Interviewer: The target is coiled-coil-helix-coiled-coil-helix domain-containing protein 7 from Cloeon dipterum.

Target sequence: MRNDPAKLTSEYNNPCLKEQELSFKCMHDNNFDRDSCTNVFKNYQVCKEFWNHIKVQRRRDGIKPYMPPPEERDQIKSDYLNSRKKW

Starting binder: NAREVLESLLERLRRNPSARGFRRAKEGFEILKELMEDFGELEDEEIQKLIKEIERLLEEAFQ

Predicted starting complex, target first:
């Protein structure tokens, strides 16, 4: 049930899956009106920019995998929120 | 998920909306494709089938 292989693959491939799903839900709930969903789209964009920054940084440092696996993502995000590092 | 939202858009188009409804659906469709393009969802076979059917209906509406 919750271990659908397609869903598990999506979580590995998309660190912003929740933000993307909220964007889809917003469009569905608002009759596909873009202007009603600007904030959720921005949140998804910010999420993508953050993880691209992490991926670029890890590639530069030679740390593989360049996209952190799902189990590391909460800690990495927390570390950046608690530090003064800009991204 | 991506499949569910595309199925919802397709259902809306199959109900033969007004001209304004078709334009809104076309704009929404482009945004949905944009939301899907970063993580390989557009390469999924079921997603492509839905995209092609939506494109067909939109093309018929604007012929």
């Amino acid at each position: 049930m919750r271990n659908d292989p397609a869903k598990l693959t999506s979580e590995y491939n998309n660190p912003c899956l929740k933000e993307q799903e909220l964007s889809f839900k917003c469009m569905h709930d608002n009759n596909f009106d873009r202007d009603s969903c600007t904030n959720v789209f921005k949140n998804y964009q910010v999420c993508k920019e953050f993880w691209n920054h992490i991926k670029v940084q890890r590639r530069r440092d030679g740390i593989k995998p360049y996209m952190p696996p799902p189990e590391e993502r909460d800690q990495i995000k927390s570390d950046y929120l608690n530090s003064r590092k800009k991204w | 998920n991506a499949r569910e939202v595309l199925e919802s858009l397709l259902e809306r188009l199959r109900r033969n909306p007004s001209a304004r409804g078709f334009r809104r659906a076309k704009e929404g469709f482009e945004i949905l494709k944009e939301l899907m393009e970063d993580f390989g969802e557009l390469e999924d076979e079921e997603i492509q089938k839905l995209i092609k059917e939506i494109e067909r209906l939109l093309e018929e509406a604007f012929q």

Designer: All structures and outcomes here are computed predictions, and real binding may differ.

Interviewer: Does L9E in the binder improve binding to the target?

Designer: No, predicted binding is far worse. Leu9, in the binder's first helix, rests against the target's Phe32. Glutamate still reaches that ring, but a charge is probably a poor partner for such a greasy surface. The binder's Arg12, Leu32 and Leu35 also lose some packing. We keep the starting design as the baseline.

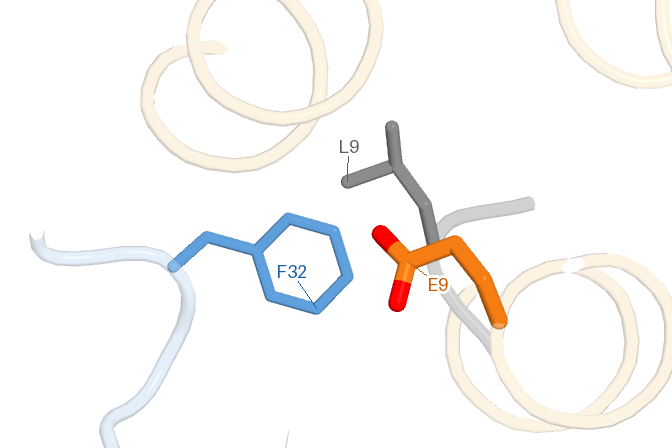
L9E beside the target's Phe32, with the old side chain gray, the new one orange and target residues blue. Only one of the repeated predictions is pictured each time, with dashes for its possible hydrogen bonds; a bond that most other predictions lack is treated as absent in the text.

Interviewer: True or false: L35M would cost the binder some of its binding.

Designer: False; it is predicted to gain binding. Like leucine, Met35 in the second helix sits among the target's Ser23, Phe24, Phe41 and Tyr44, and its backbone hydrogen-bonds to Gln20. Its flexible, unbranched chain may fit this aromatic pocket more comfortably. Some contacts go, but the binder's Glu27 gains a salt bridge to target Arg34, and its Asp38 a hydrogen bond to target Tyr44. This becomes the baseline.

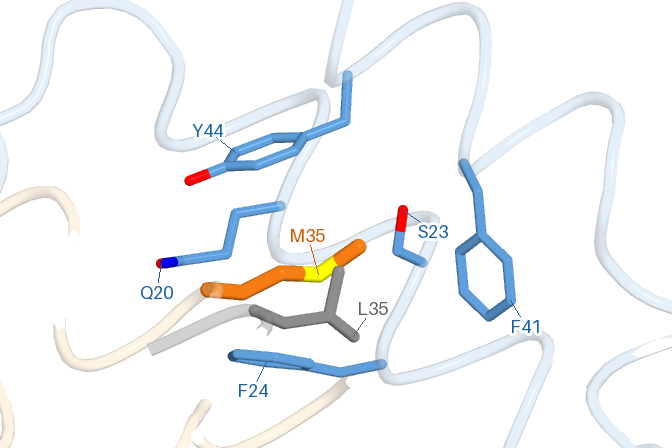
L35M among the target's Gln20, Ser23, Phe24, Phe41 and Tyr44.

Interviewer: What does V5I do to affinity?

Designer: It leaves predicted affinity about where it is. Val5, in the first helix, touches the target's Phe24 and Phe32. The larger isoleucine also reaches His28, while the binder's Glu27 loses its salt bridge. An extra contact need not bring a gain, and valine stays.

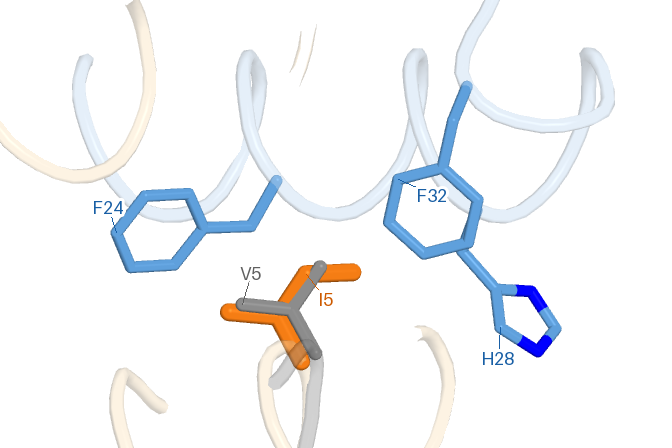
V5I with the target's Phe24, His28 and Phe32.

Interviewer: Do V5W, E34D and M35W together improve binding?

Designer: No, they make modelled binding much worse. Trp5 trades the target's Phe32 for Lys25 and His28, and the binder's Leu32 loses Phe32 too. Asp34 gives up glutamate's faint contact with target Lys48, while Trp35 retains methionine's partners. The bulky rings may disturb the fit, but no single mutation can be blamed. We drop all three.

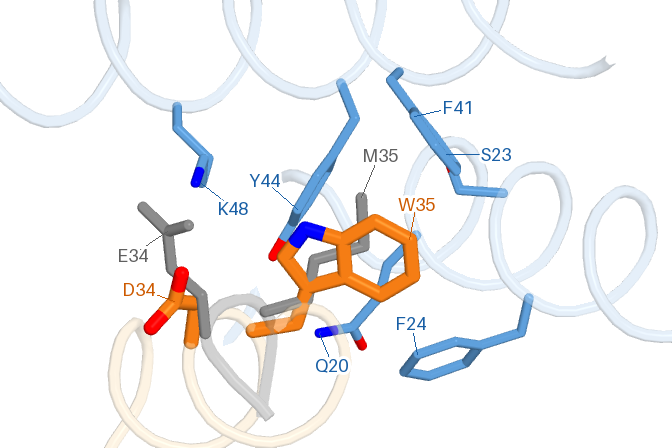
M35W and E34D with the target's Gln20, Ser23, Phe24, Phe41, Tyr44 and Lys48.

Interviewer: True or false: R12K, R24K and M35F would weaken binding.

Designer: False; binding is predicted to hold. Lys12 keeps arginine's hydrogen bond to target Asn31 and its contact with Phe32. Lys24 replaces packing against target Phe32 and Asp33 with a salt bridge to Asp33. Phe35 lies against the same residues as methionine, so the pocket seems able to take a plain aromatic ring. With no gain, the baseline stands.

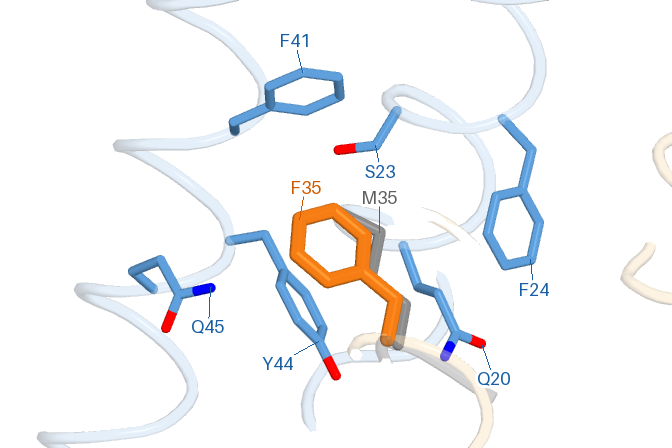
M35F with the target's Gln20, Ser23, Phe24, Phe41, Tyr44 and Gln45.

Interviewer: What happens to affinity with M35Y, F39R and E41F?

Designer: Predicted affinity falls sharply. Tyr35 leaves the target's Phe41 and Tyr44 and lies against Gln20, Glu21 and Phe24. The binder's Phe39 had covered target Asn14, Pro15 and Tyr44, whereas arginine turns to Gln20 and Glu21. In the binder's loop, phenylalanine at 41 loses the hydrogen bond to target Gln20. The new polar contacts apparently cannot replace the lost packing, and we discard the set.

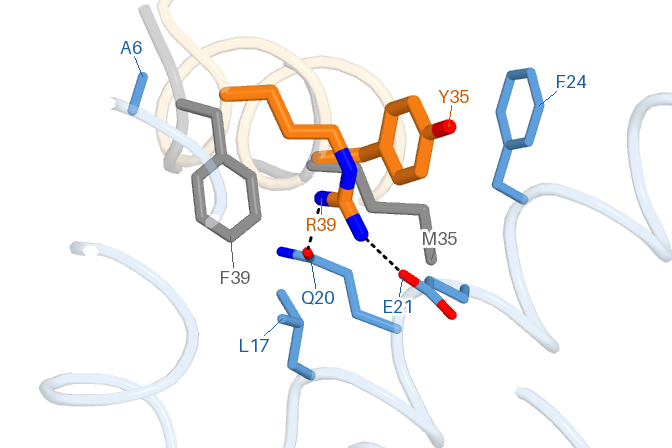
M35Y and F39R, with the old binder laid onto the new pose, near the target's Ala6, Leu17, Gln20, Glu21 and Phe24.

Interviewer: Do V5M, M35I and E41Q strengthen binding?

Designer: No, the predicted result is far worse. Met5 adds the target's Met27 and His28 to valine's contacts, and Gln41 keeps the hydrogen bond to Gln20. But Ile35 no longer packs against target Ser23 or Phe41. Branching next to the backbone may suit that pocket badly, though this round doesn't isolate it. None is kept.

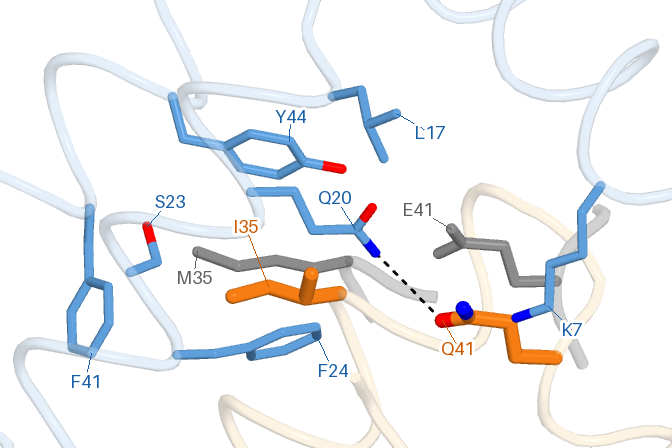
M35I and E41Q with the target's Lys7, Leu17, Gln20, Ser23, Phe24, Phe41 and Tyr44.

Interviewer: True or false: E41Q alone would cost some binding.

Designer: False; modelled binding is retained. Either side chain hydrogen-bonds to the target's Gln20, so the charge looks unnecessary, although the binder's Glu27 loses its salt bridge. That points to the other two mutations for the previous round's loss. The baseline is unchanged.

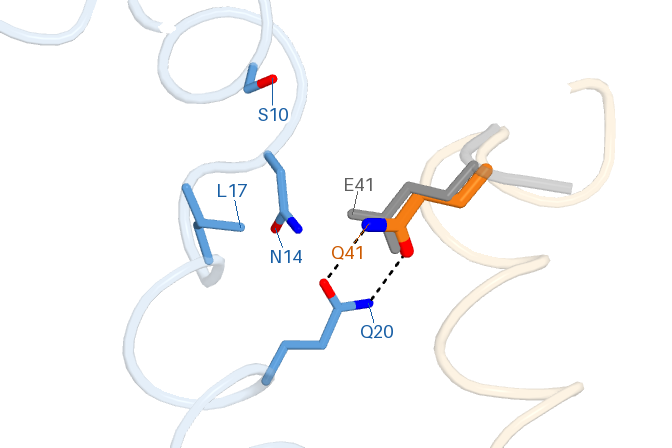
E41Q near the target's Ser10, Asn14, Leu17 and Gln20.

Interviewer: What does I31E do to affinity?

Designer: It reduces predicted affinity. Ile31, in the second helix, lies against the target's Arg34 and Phe41. Glutamate touches both but forms no salt bridge with the arginine, and the binder's Glu27 loses its own. The neighbouring ring probably prefers a nonpolar partner, so isoleucine stays.

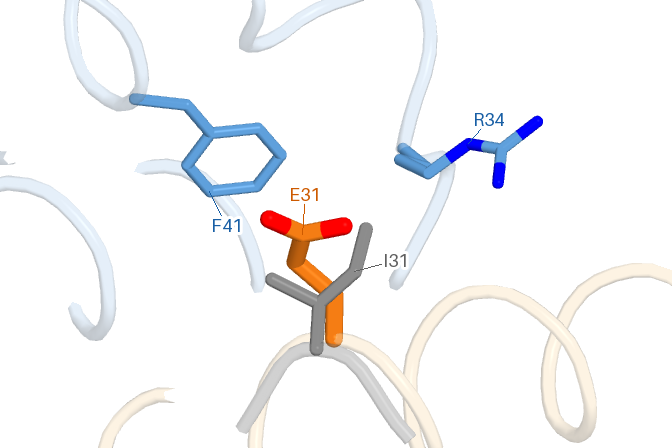
I31E beside the target's Arg34 and Phe41.

Interviewer: Do E34K, F39Y and E41R improve binding?

Designer: No, they are roughly neutral in the prediction. Lys34 puts a like charge near the target's Lys48, and Arg41 swaps the hydrogen bond to Gln20 for glancing contacts. Tyr39 still covers target Asn14 and Pro15, touching Lys48 in place of Tyr44. Keeping a ring there may help explain the tolerance. We don't adopt them.

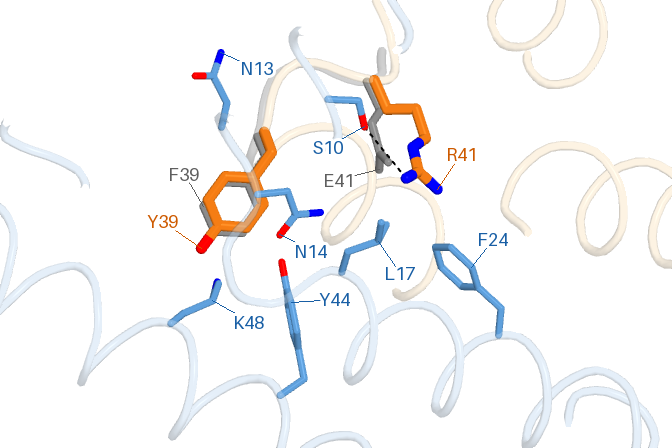
F39Y and E41R with the target's Ser10, Asn13, Asn14, Leu17, Phe24, Tyr44 and Lys48.

Interviewer: True or false: R12Y, I31L and M35D would cost binding.

Designer: True, the predicted loss is large. Tyr12 keeps arginine's packing but loses the hydrogen bond to target Asn31, while Leu31 keeps isoleucine's partners. Asp35 hydrogen-bonds to target Ser23 but gives up Phe24, and the binder's Val5 and Leu32 slip off target Phe32. A charge in the aromatic pocket is my main suspect, though it isn't tested alone. The baseline stays.

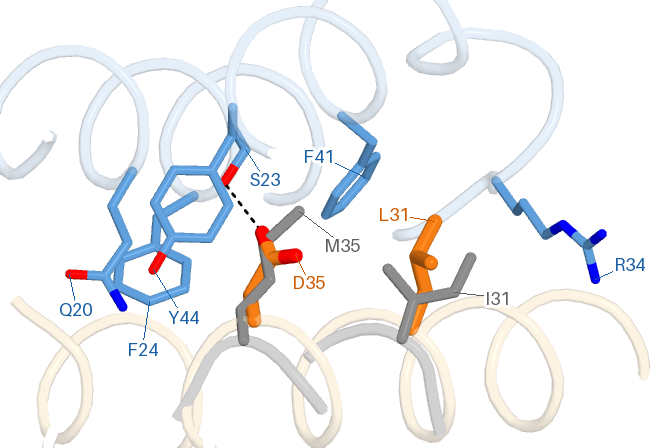
M35D and I31L with the target's Gln20, Ser23, Phe24, Arg34, Phe41 and Tyr44.

Interviewer: How do N1G, L32I and E41Q affect affinity?

Designer: They raise predicted affinity. At the binder's tip, Asn1 only grazed target Phe24, whereas Gly1 makes a backbone hydrogen bond to Glu21. Ile32, in the second helix, keeps target Phe24 and exchanges Phe32 for Met27. Gln41 bonds to target Asn14 as well as Gln20. The binder's Ile31 also gains target Met27, while its Glu27 lets go of Arg34. E41Q was neutral alone, so the gain probably needs at least one of the others. All three enter the baseline.

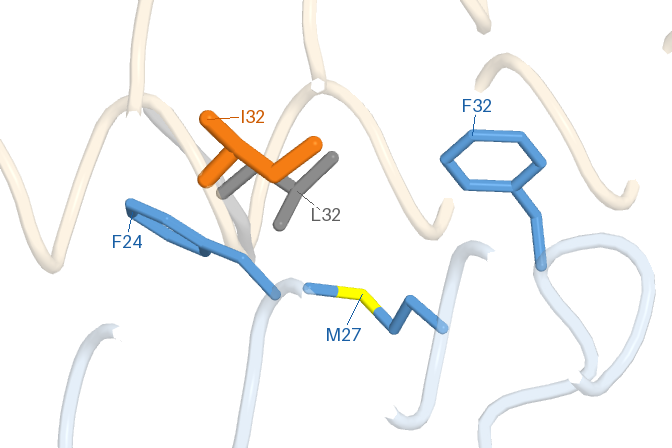
L32I with the target's Phe24, Met27 and Phe32.

Interviewer: Does R24Q improve binding?

Designer: No, predicted binding is about the same. Arg24, in the second helix, leans on the target's Phe32 and Asp33, and glutamine merely brushes that loop. Those contacts seem to contribute little. We keep arginine.

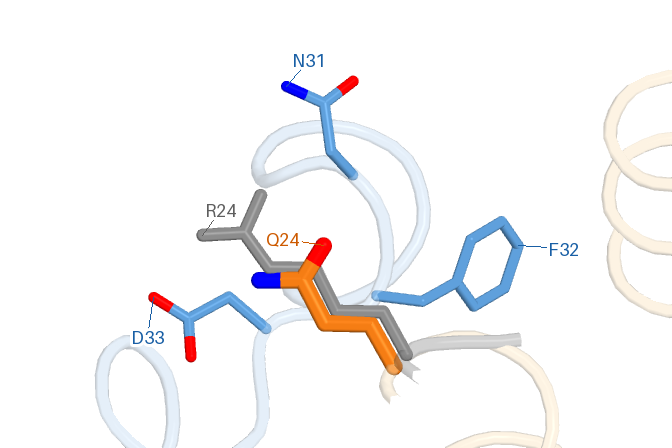
R24Q near the target's Asn31, Phe32 and Asp33.

Interviewer: True or false: L9E, R12Q and F39L would weaken binding.

Designer: True, modelled binding drops steeply. Glu9 again puts a charge against target Phe32, and Gln12 loses the hydrogen bond to Asn31. Leu39 keeps target Asn14 and picks up Gln20, but leaves Pro15, Cys16 and Tyr44. The binder's Gly1 loses its hydrogen bond too. L9E was very damaging alone and could account for this, so we learn little about the others. All are dropped.

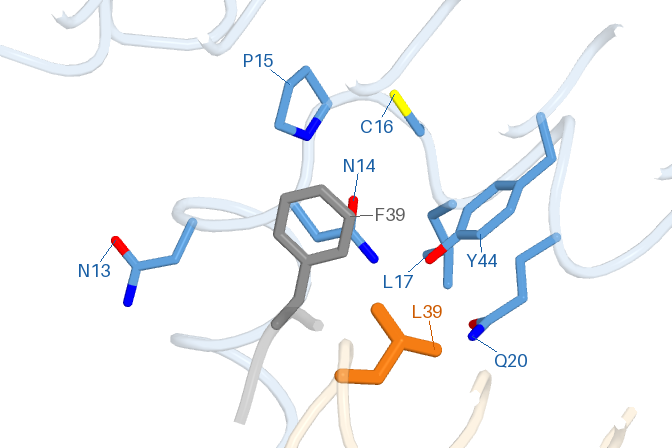
F39L with the target's Asn13, Asn14, Pro15, Cys16, Leu17, Gln20 and Tyr44.

Interviewer: What does G1W do to affinity?

Designer: It greatly reduces predicted affinity. Tryptophan lies against the target's Lys25 and His28, but the backbone hydrogen bond to Glu21 disappears, as does the contact between binder Ile31 and target Met27. A small residue may let the binder's tip settle where a bulky one cannot. Glycine stays.

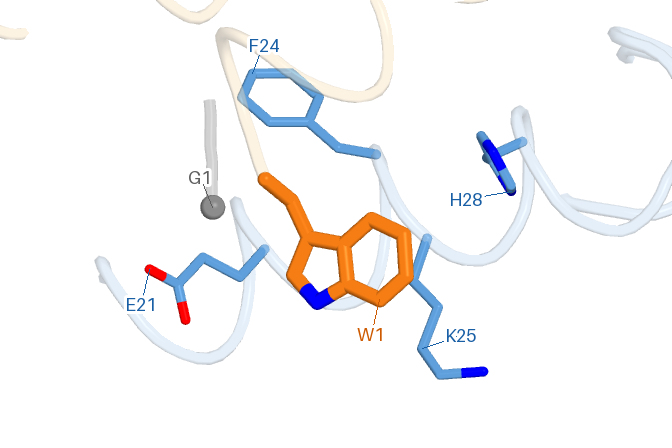
G1W with the target's Glu21, Phe24, Lys25 and His28.

Interviewer: Do R12F, I31T and F39S improve binding?

Designer: No, they make predicted binding worse. Phe12 retains packing but loses the hydrogen bond to target Asn31. Thr31 keeps target Phe41 but not Met27. Ser39 gains a hydrogen bond to target Gln20 while uncovering Pro15, Cys16 and Tyr44. Reduced nonpolar coverage is a plausible cause, though the mutations can't be separated. We keep the baseline.

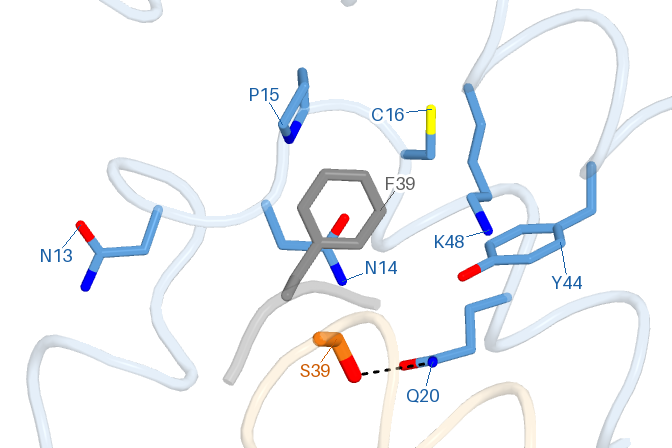
F39S with the target's Asn13, Asn14, Pro15, Cys16, Gln20, Tyr44 and Lys48.

Interviewer: True or false: E27G would cost some binding.

Designer: False; binding is expected to hold. In this baseline, the second helix's Glu27 only skims target Arg34, so glycine has little contact to lose. It gains nothing either, and isn't adopted.

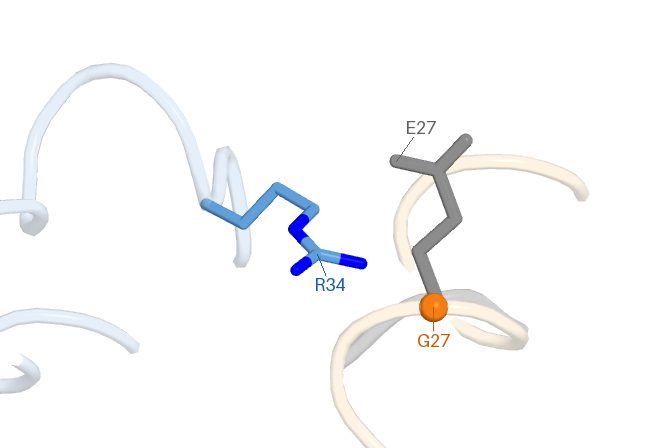
E27G near the target's Arg34.

Interviewer: And what does R24A do to affinity?

Designer: It leaves predicted affinity essentially alone. Alanine gives up arginine's packing against target Phe32 and Asp33, making only faint contact with Asn31 and Phe32. As with glutamine, the position appears forgiving. The baseline stands.

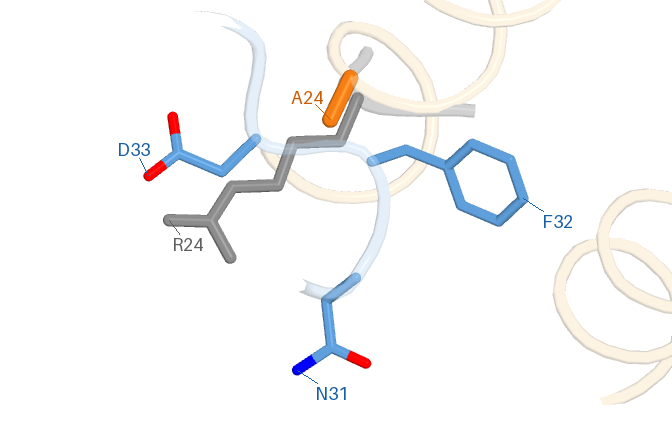
R24A near the target's Asn31 and Phe32.

Interviewer: Which design comes out best overall?

Designer: The one carrying L35M together with N1G, L32I and E41Q. It is predicted to bind better than the start, and its interface is modelled with confidence.

Final binder: GAREVLESLLERLRRNPSARGFRRAKEGFEIIKEMMEDFGQLEDEEIQKLIKEIERLLEEAFQ

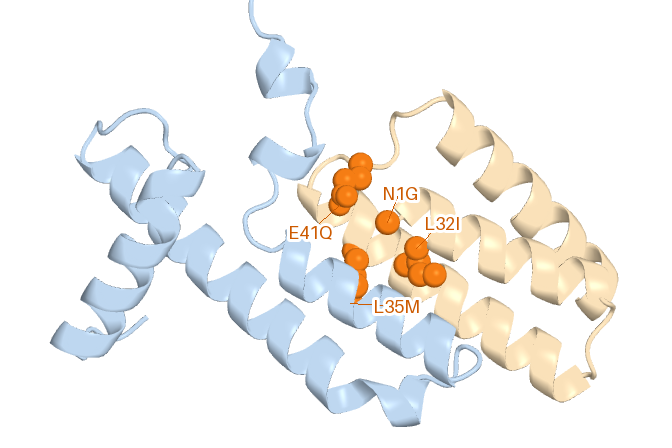
The whole final complex, with the target pale blue, the binder pale orange and side chains that differ from the start as orange spheres.

Interviewer: So what does this target want from a binder?

Designer: The predictions favor nonpolar side chains against its aromatic surface. At the centre, binder Met35 fills the pocket lined by target Phe24, Phe41 and Tyr44. Phenylalanine seems tolerated there, while tryptophan, tyrosine, isoleucine and aspartate appear only in combinations that fare far worse. Binder Val5 and Leu9 cover target Phe32, Ile31 and Ile32 meet target Met27 and the nearby rings, and an aromatic residue at binder position 39 covers target Asn14 and Pro15.

Around that core, the favored design has polar contacts from binder Gly1 to target Glu21, Arg12 to Asn31, Asp38 to Tyr44 and Lys48, and Gln41 to Asn14 and Gln20. Binder positions 24 and 27 look flexible in what they accept. The predictions argue against a negative charge at binder positions 9 or 31, against bulk at position 1, and against trading nonpolar packing for a new polar contact.